The target was urease accessory protein UreE from Helicobacter acinonychis.

Target sequence: MIIERLTGNLRDLNPLDFKVDYVDLEWFETRKKIARFKTRQGKDIAIRLKDAPKLGLSQGDILFKEEKEIIAINILDSEVIHIQAKSVAEVAKICYEIGNRHATLYYGESQFEFKTPFEKPTLALLEKLGVQNRVLSSKLDSKERLTVSMPHNEPNFKVSLASDFKVVMK

Starting binder: MTEEELLDALAELLKNDNITEKDIVEFVKLFNEFKDDNNKSDEEVQPLFEAVIEGFEIWEERMRALQ

In silico complex, binder last:
């Protein structure tokens, strides 16, 4: 089957009302707009998303929903640097320095907490900055992803601060 | 984005009695827009970025004093 749009998210449903099947994705696979997947139950599906999420597919995004059956996205755990800033000045340093390396950055669960995929150069940078960090197996959910630079090659989208947008494809 | 626009945005941010990590993310985005629009290197903007950091540090000292 071919999926052209998402139909919601598991967080907005009672999952006990449905038989839920999953497509397991790595965090770096979530921005695909056209792809083929195999579900945990062995179903072949294809996506060709017309209105793909700008940050990518998020945890629990629903690809297919019928009366009692759902196919949804699961983002696999990966090796993640958890970063804890102690002040707004530290937040600014982290965001600026990580942005200069073009590394992917995510909001964490707590105030001033961030997450980034594990990479040795990134860890070394954080150690040089003296910023509190831990490496854990955890999930990088696309809805928590943040951008500290203007995208040059992204599809049309706009940040809400300028009311409504079209971001020009580059 | 001009330097004047960037500094005005910083001044507005520093007026708040609470600054969130999301506010800082948006400001860093503006800082990088300024850098790119003016073709500045990391070395060329480093003194300005250090002044921005000092501004946040002063704000934090003020907030601690108000406790």
């Amino acid at each position: 089957m071919i999926i052209e749009r998402l139909t919601g998210n598991l967080r907005d449903l009672n999952p006990l009302d449905f038989k839920v099947d999953y497509v397991d994705l790595e965090w770096f696979e979530t921005r695909k707009k056209i792809a083929r997947f195999k579900t945990r139950q062995g179903k072949d599906i294809a996506i060709r998303l017309k209105d793909a999420p700008k940050l990518g597919l998020s945890q629990g995004d629903i690809l297919f929903k019928e009366e009692k059956e759902i196919i949804a996205i699961n983002i696999l755990d990966s090796e993640v640097i958890h970063i804890q800033a102690k002040s707004v000045a530290e937040v600014a340093k982290i965001c600026y320095e990580i942005g200069n390396r073009h590394a992917t950055l995510y909001y964490g669960e707590s105030q001033f907490e961030f997450k980034t995929p594990f990479e040795k150069p990134t860890l070394a940078l954080l150690e040089k900055l003296g910023v509190q960090n831990r490496v854990l197996s955890s999930k990088l959910d696309s809805k928590e992803r943040l951008t500290v630079s203007m995208p040059h090659n992204e599809p049309n989208f706009k940040v809400s601060l300028a009311s409504d947008f079209k971001v020009v494809m580059k | 984005m001009t330097e004047e626009e960037l500094l005005d945005a910083l001044a507005e941010l520093l007026k708040n009695d609470n600054i969130t990590e999301k506010d800082i993310v948006e400001f860093v985005k503006l800082f990088n827009e300024f850098k790119d629009d003016n073709n500045k290197s990391d070395e060329e903007v480093q003194p300005l970025f250090e002044a921005v950091i000092e501004g946040f540090e002063i704000w934090e000292e003020r907030m601690r004093a108000l406790q």

All structures and binding outcomes described here were computed, not measured.

The first candidate, p.Phe49Ile, had lower predicted affinity than the starting binder, which remained the current lead. Phe49, in the binder's third helix, had rested against target Lys93 and Tyr96, whereas isoleucine reached only Tyr96. Binder Val28 and Asn32 also lost their contacts with target Val148, suggesting that the β-branched side chain disturbed the seating of the neighbouring helix.

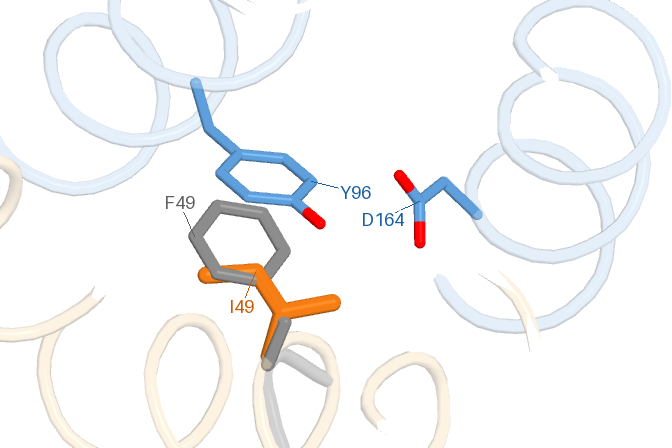
The p.Phe49Ile replacement with target Tyr96 and Asp164, showing the old side chain in gray, the new one in orange and target residues in blue. Throughout, dashed lines are the polar contacts of just the one model drawn; the text goes by what most predictions agree on, which may be fewer bonds.

With p.Glu26Arg, computed binding went up slightly, and this candidate became the current lead. Neither side chain made steady contact with the target from this position in the binder's second helix, so the contacts do not explain the gain.

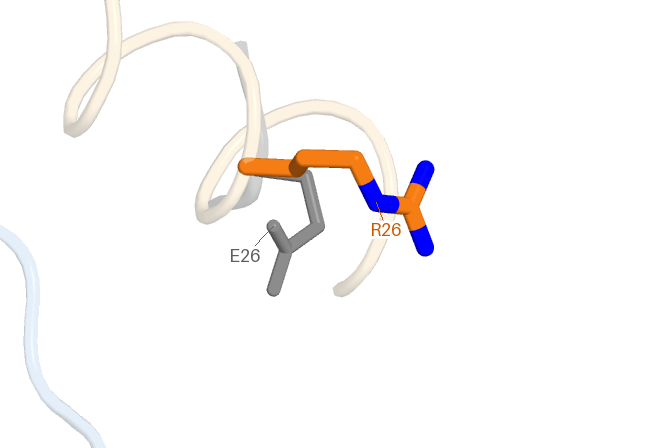
The p.Glu26Arg replacement, with no target residue near enough to be drawn.

Under p.Ile19Ser + p.Val25Leu + p.Glu60Val, the modelled interface deteriorated sharply, and the set was dropped. In the current lead, Ile19 touched target Val88, Val25 lay against target Tyr107 and Leu146, and Glu60 hydrogen-bonded to target Ser87 and the backbone of Val88 and Ala89. A valine side chain cannot form those bonds, but the candidate could not be placed reliably, and no single replacement can be blamed.

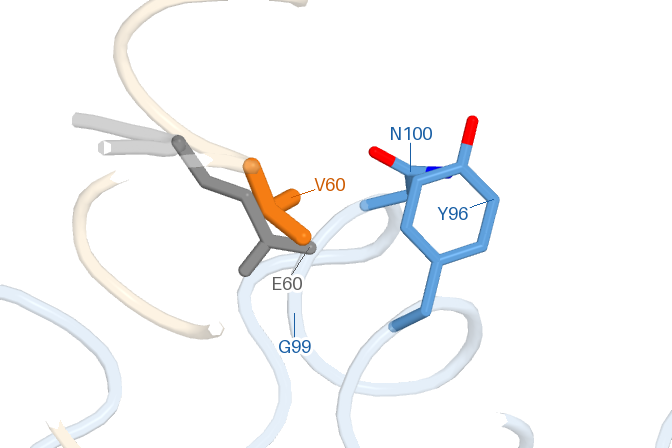
The p.Glu60Val replacement, drawn with target Tyr96, Gly99 and Asn100.

The replacement p.Asp36Arg was predicted to be neutral and was not kept. Binder Asp36 had no steady partner, while arginine reached from the second helix to target Met150 and Pro151. A salt bridge also appeared between binder Asp42 and target Lys158, but these peripheral contacts apparently added little.

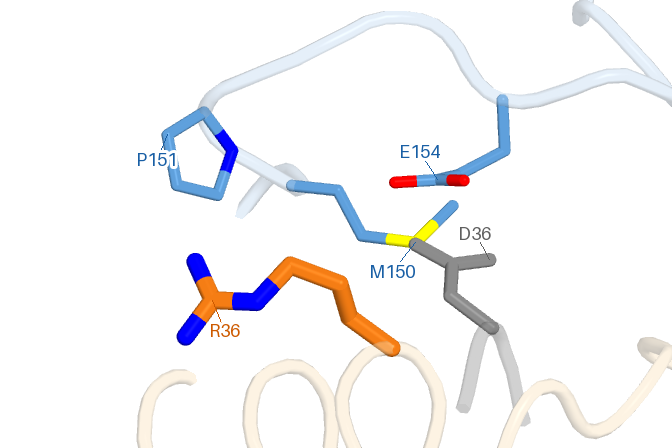
The p.Asp36Arg replacement with target Met150, Pro151 and Glu154.

Predicted affinity was essentially unchanged by p.Ile19Met, and the current lead stood. From its place in a binder loop, methionine leaned on target Val88 as isoleucine had, so either hydrophobic shape seemed to serve.

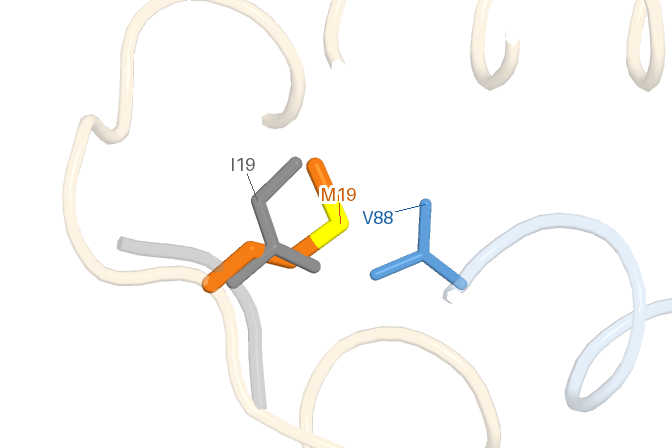
The p.Ile19Met replacement beside target Val88.

The combination p.Ile24Phe + p.Asn32Tyr + p.Glu60Trp was predicted to be strongly deleterious and was set aside. Binder Ile24 had nestled among target Val88, Val91 and Ala92, while binder Asn32 had hydrogen-bonded to target Asn100 and the backbone of Val148. Crowding by the aromatic rings or removal of the binder's Glu60 carboxylate could have been responsible, but no dependable bound arrangement emerged to distinguish these possibilities.

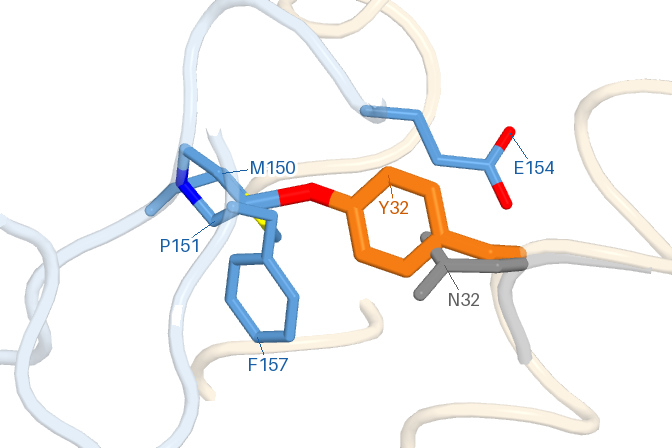
The p.Asn32Tyr replacement, drawn with target Met150, Pro151, Glu154 and Phe157.

For p.Glu33Ile + p.Glu57Phe + p.Glu60Val, computed binding went down steeply, leaving the current lead in place. Binder Glu33 had lain against target Met150, and binder Glu57 had only grazed target Ala89. The candidate's position on the target was uncertain. Like the earlier triple replacements, it removed binder Glu60, which pointed to that residue's hydrogen bonds without isolating their contribution.

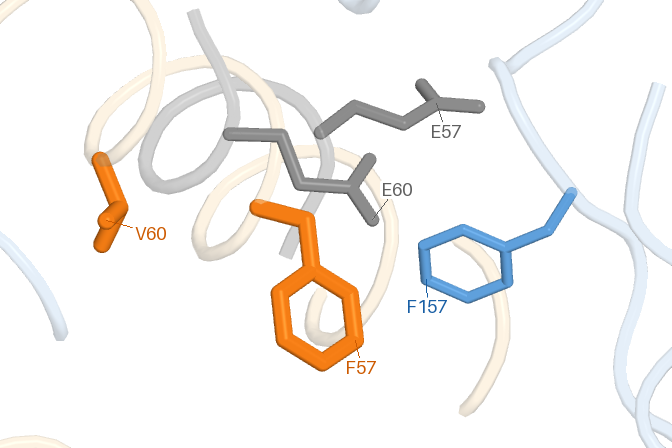
The p.Glu60Val and p.Glu57Phe replacements, drawn with target Phe157.

With p.Phe49Leu, the modelled interface held about level, and phenylalanine was retained. Leucine kept the contact with target Tyr96 and gave up Lys93, just as isoleucine had. Losing Lys93 was therefore unlikely to explain the isoleucine result. Leucine branches farther from the backbone and probably suited this helical position better.

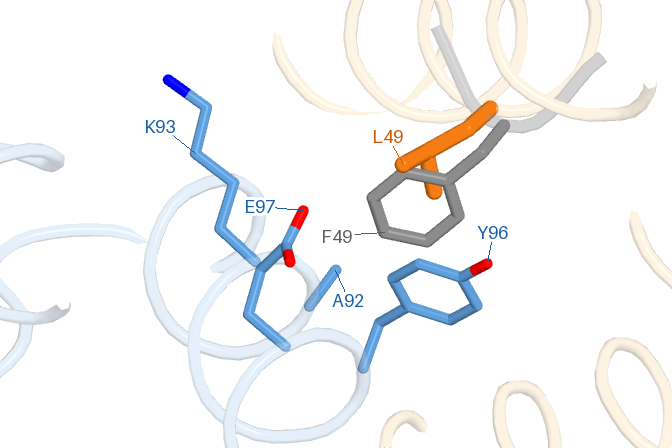
The p.Phe49Leu replacement with target Ala92, Lys93, Tyr96 and Glu97.

Predicted affinity decreased with p.Glu60Gln, which was not carried forward. Glutamate had reached from the binder's third helix to hydrogen-bond with target Ser87 and the backbone of Val88 and Ala89, whereas glutamine merely brushed Ser87 and Val88. The side chains are similar in size, so the carboxylate probably mattered. Target Val88 and Ala89 begin a helix, where exposed backbone NH groups generally favor a negatively charged acceptor.

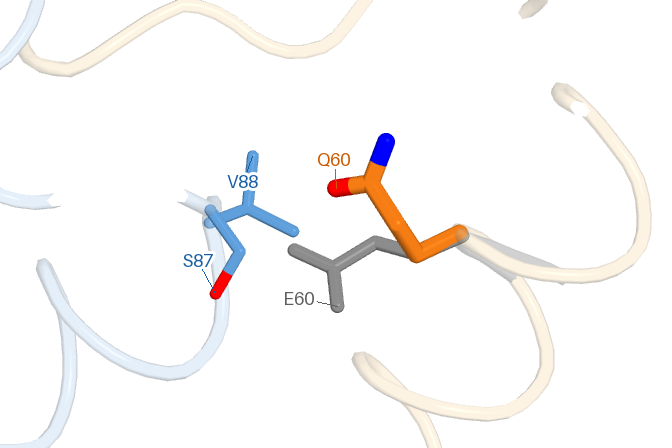
The p.Glu60Gln replacement with target Ser87 and Val88.

The candidate carrying p.Ile19Lys showed no real change in computed binding and did not displace the current lead. Lysine still lay against target Val88, presumably through its aliphatic stem, so this loop position appeared to tolerate a charge. The hydrogen bond from binder Glu60 to target Ser87 disappeared at no evident cost, hinting that the bonds to the target backbone mattered more.

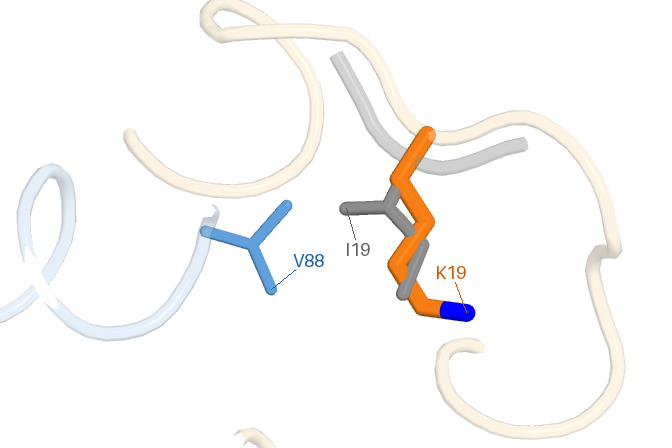
The p.Ile19Lys replacement beside target Val88.

With p.Ile24Val + p.Val45Ala + p.Glu60Asp, predicted affinity increased, and all three replacements entered the current lead. Binder Val24 kept the contacts with target Val88, Val91 and Ala92, and binder Ala45, like the valine before it, only skimmed target Tyr96. Binder Asp60 preserved the hydrogen bonds to target Ser87 and the backbone of Val88 and Ala89. Elsewhere, binder Lys35 gained packing and a hydrogen bond with target Tyr96. The smaller side chains may have let the helices settle more snugly, though none can be credited alone.

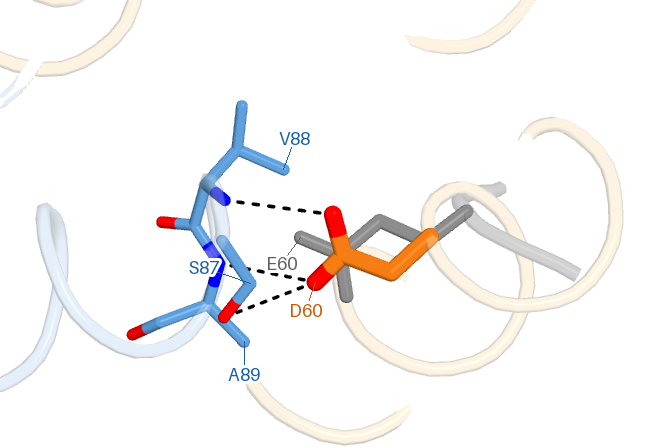
The p.Glu60Asp replacement with target Ser87, Val88 and Ala89.

The replacement p.Lys35Gln was predicted to be deleterious, so lysine stayed in the binder's second helix. Glutamine still hydrogen-bonded to target Tyr96 and added a bond to His152, but it packed against His152 instead of Tyr96. Binder Val28 lost its contact with target Val148, and binder Lys29 its bond to the backbone of target Thr147. The new interactions may have drawn the helix away from a better fit.

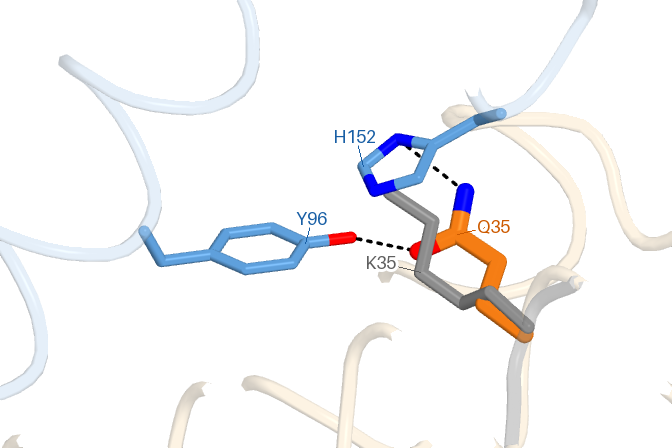
The p.Lys35Gln replacement with target Tyr96 and His152.

Computed binding went down with p.Asp60Met, and the current lead kept its aspartate. Methionine touched target Ser87 and Val88 but made none of the former hydrogen bonds. Together with the glutamine result, this suggested that filling the space was no substitute for capping the target helix with a carboxylate.

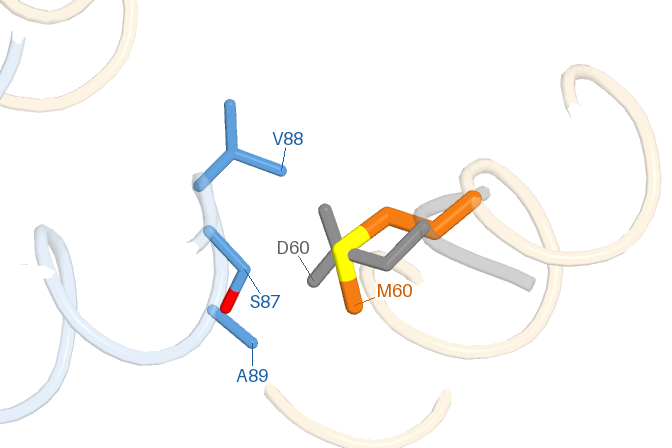
The p.Asp60Met replacement with target Ser87, Val88 and Ala89.

With p.Asn32Phe, the modelled interface improved slightly, and the replacement was kept. Asparagine, in the binder's second helix, had hydrogen-bonded to the backbone of target Val148. Phenylalanine instead spread across target Tyr96, Gly99, Asn100, Val148 and Ser149. The broader packing probably just outweighed the loss of that bond and of the contacts between binder Lys35 and target Tyr96. An aromatic ring could thus fit here, which the combination containing tyrosine had left unresolved.

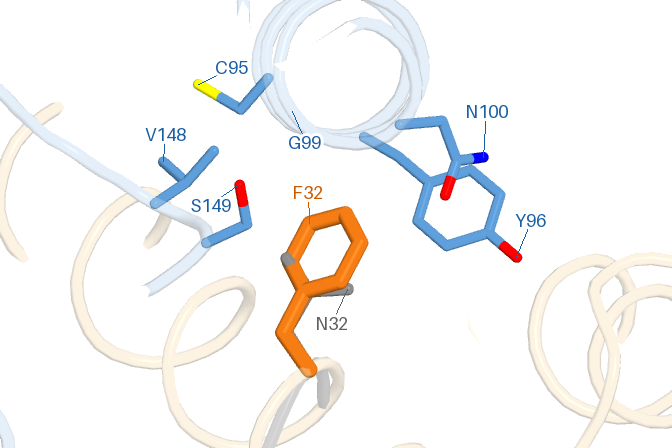
The p.Asn32Phe replacement with target Cys95, Tyr96, Gly99, Asn100, Val148 and Ser149.

That candidate was the best overall, carrying p.Ile24Val + p.Glu26Arg + p.Asn32Phe + p.Val45Ala + p.Glu60Asp. Its predicted affinity was far higher than that of the starting binder, and its interface was modelled with confidence.

Final binder: MTEEELLDALAELLKNDNITEKDVVRFVKLFFEFKDDNNKSDEEAQPLFEAVIEGFEIWDERMRALQ

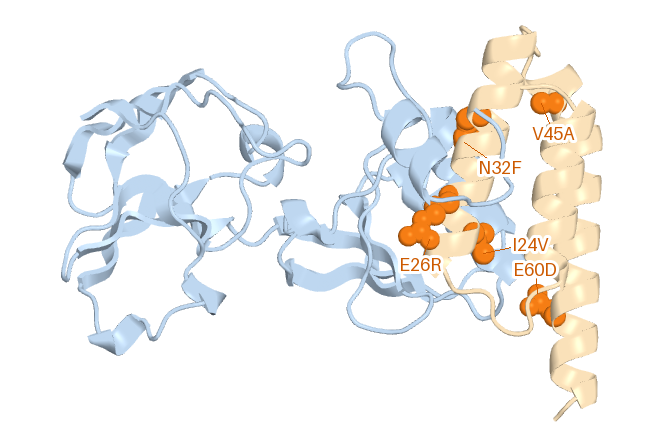
The whole final complex, with the target in pale blue, the binder in pale orange and the side chains that differ from the start as orange spheres.

Taken together, the predictions favored a carboxylate at binder position 60, facing target Ser87 and the backbone of Val88 and Ala89. They also favored a hydrophobic face along the target helix running from Val88 to Asn100, with compact aliphatic residues at binder position 24, phenylalanine at 32, and phenylalanine or leucine at 49. Binder Val28, Phe31, Ile53, Phe56 and Trp59 completed that face, and binder Glu21, Lys22 and Val25 covered target Tyr107, although none of these was varied alone. Lysine was preferred to glutamine at binder position 35, and arginine slightly to glutamate at 26, while position 19 accepted isoleucine, methionine or lysine. The predictions argued against isoleucine at binder position 49 and, most consistently, against an uncharged side chain at 60.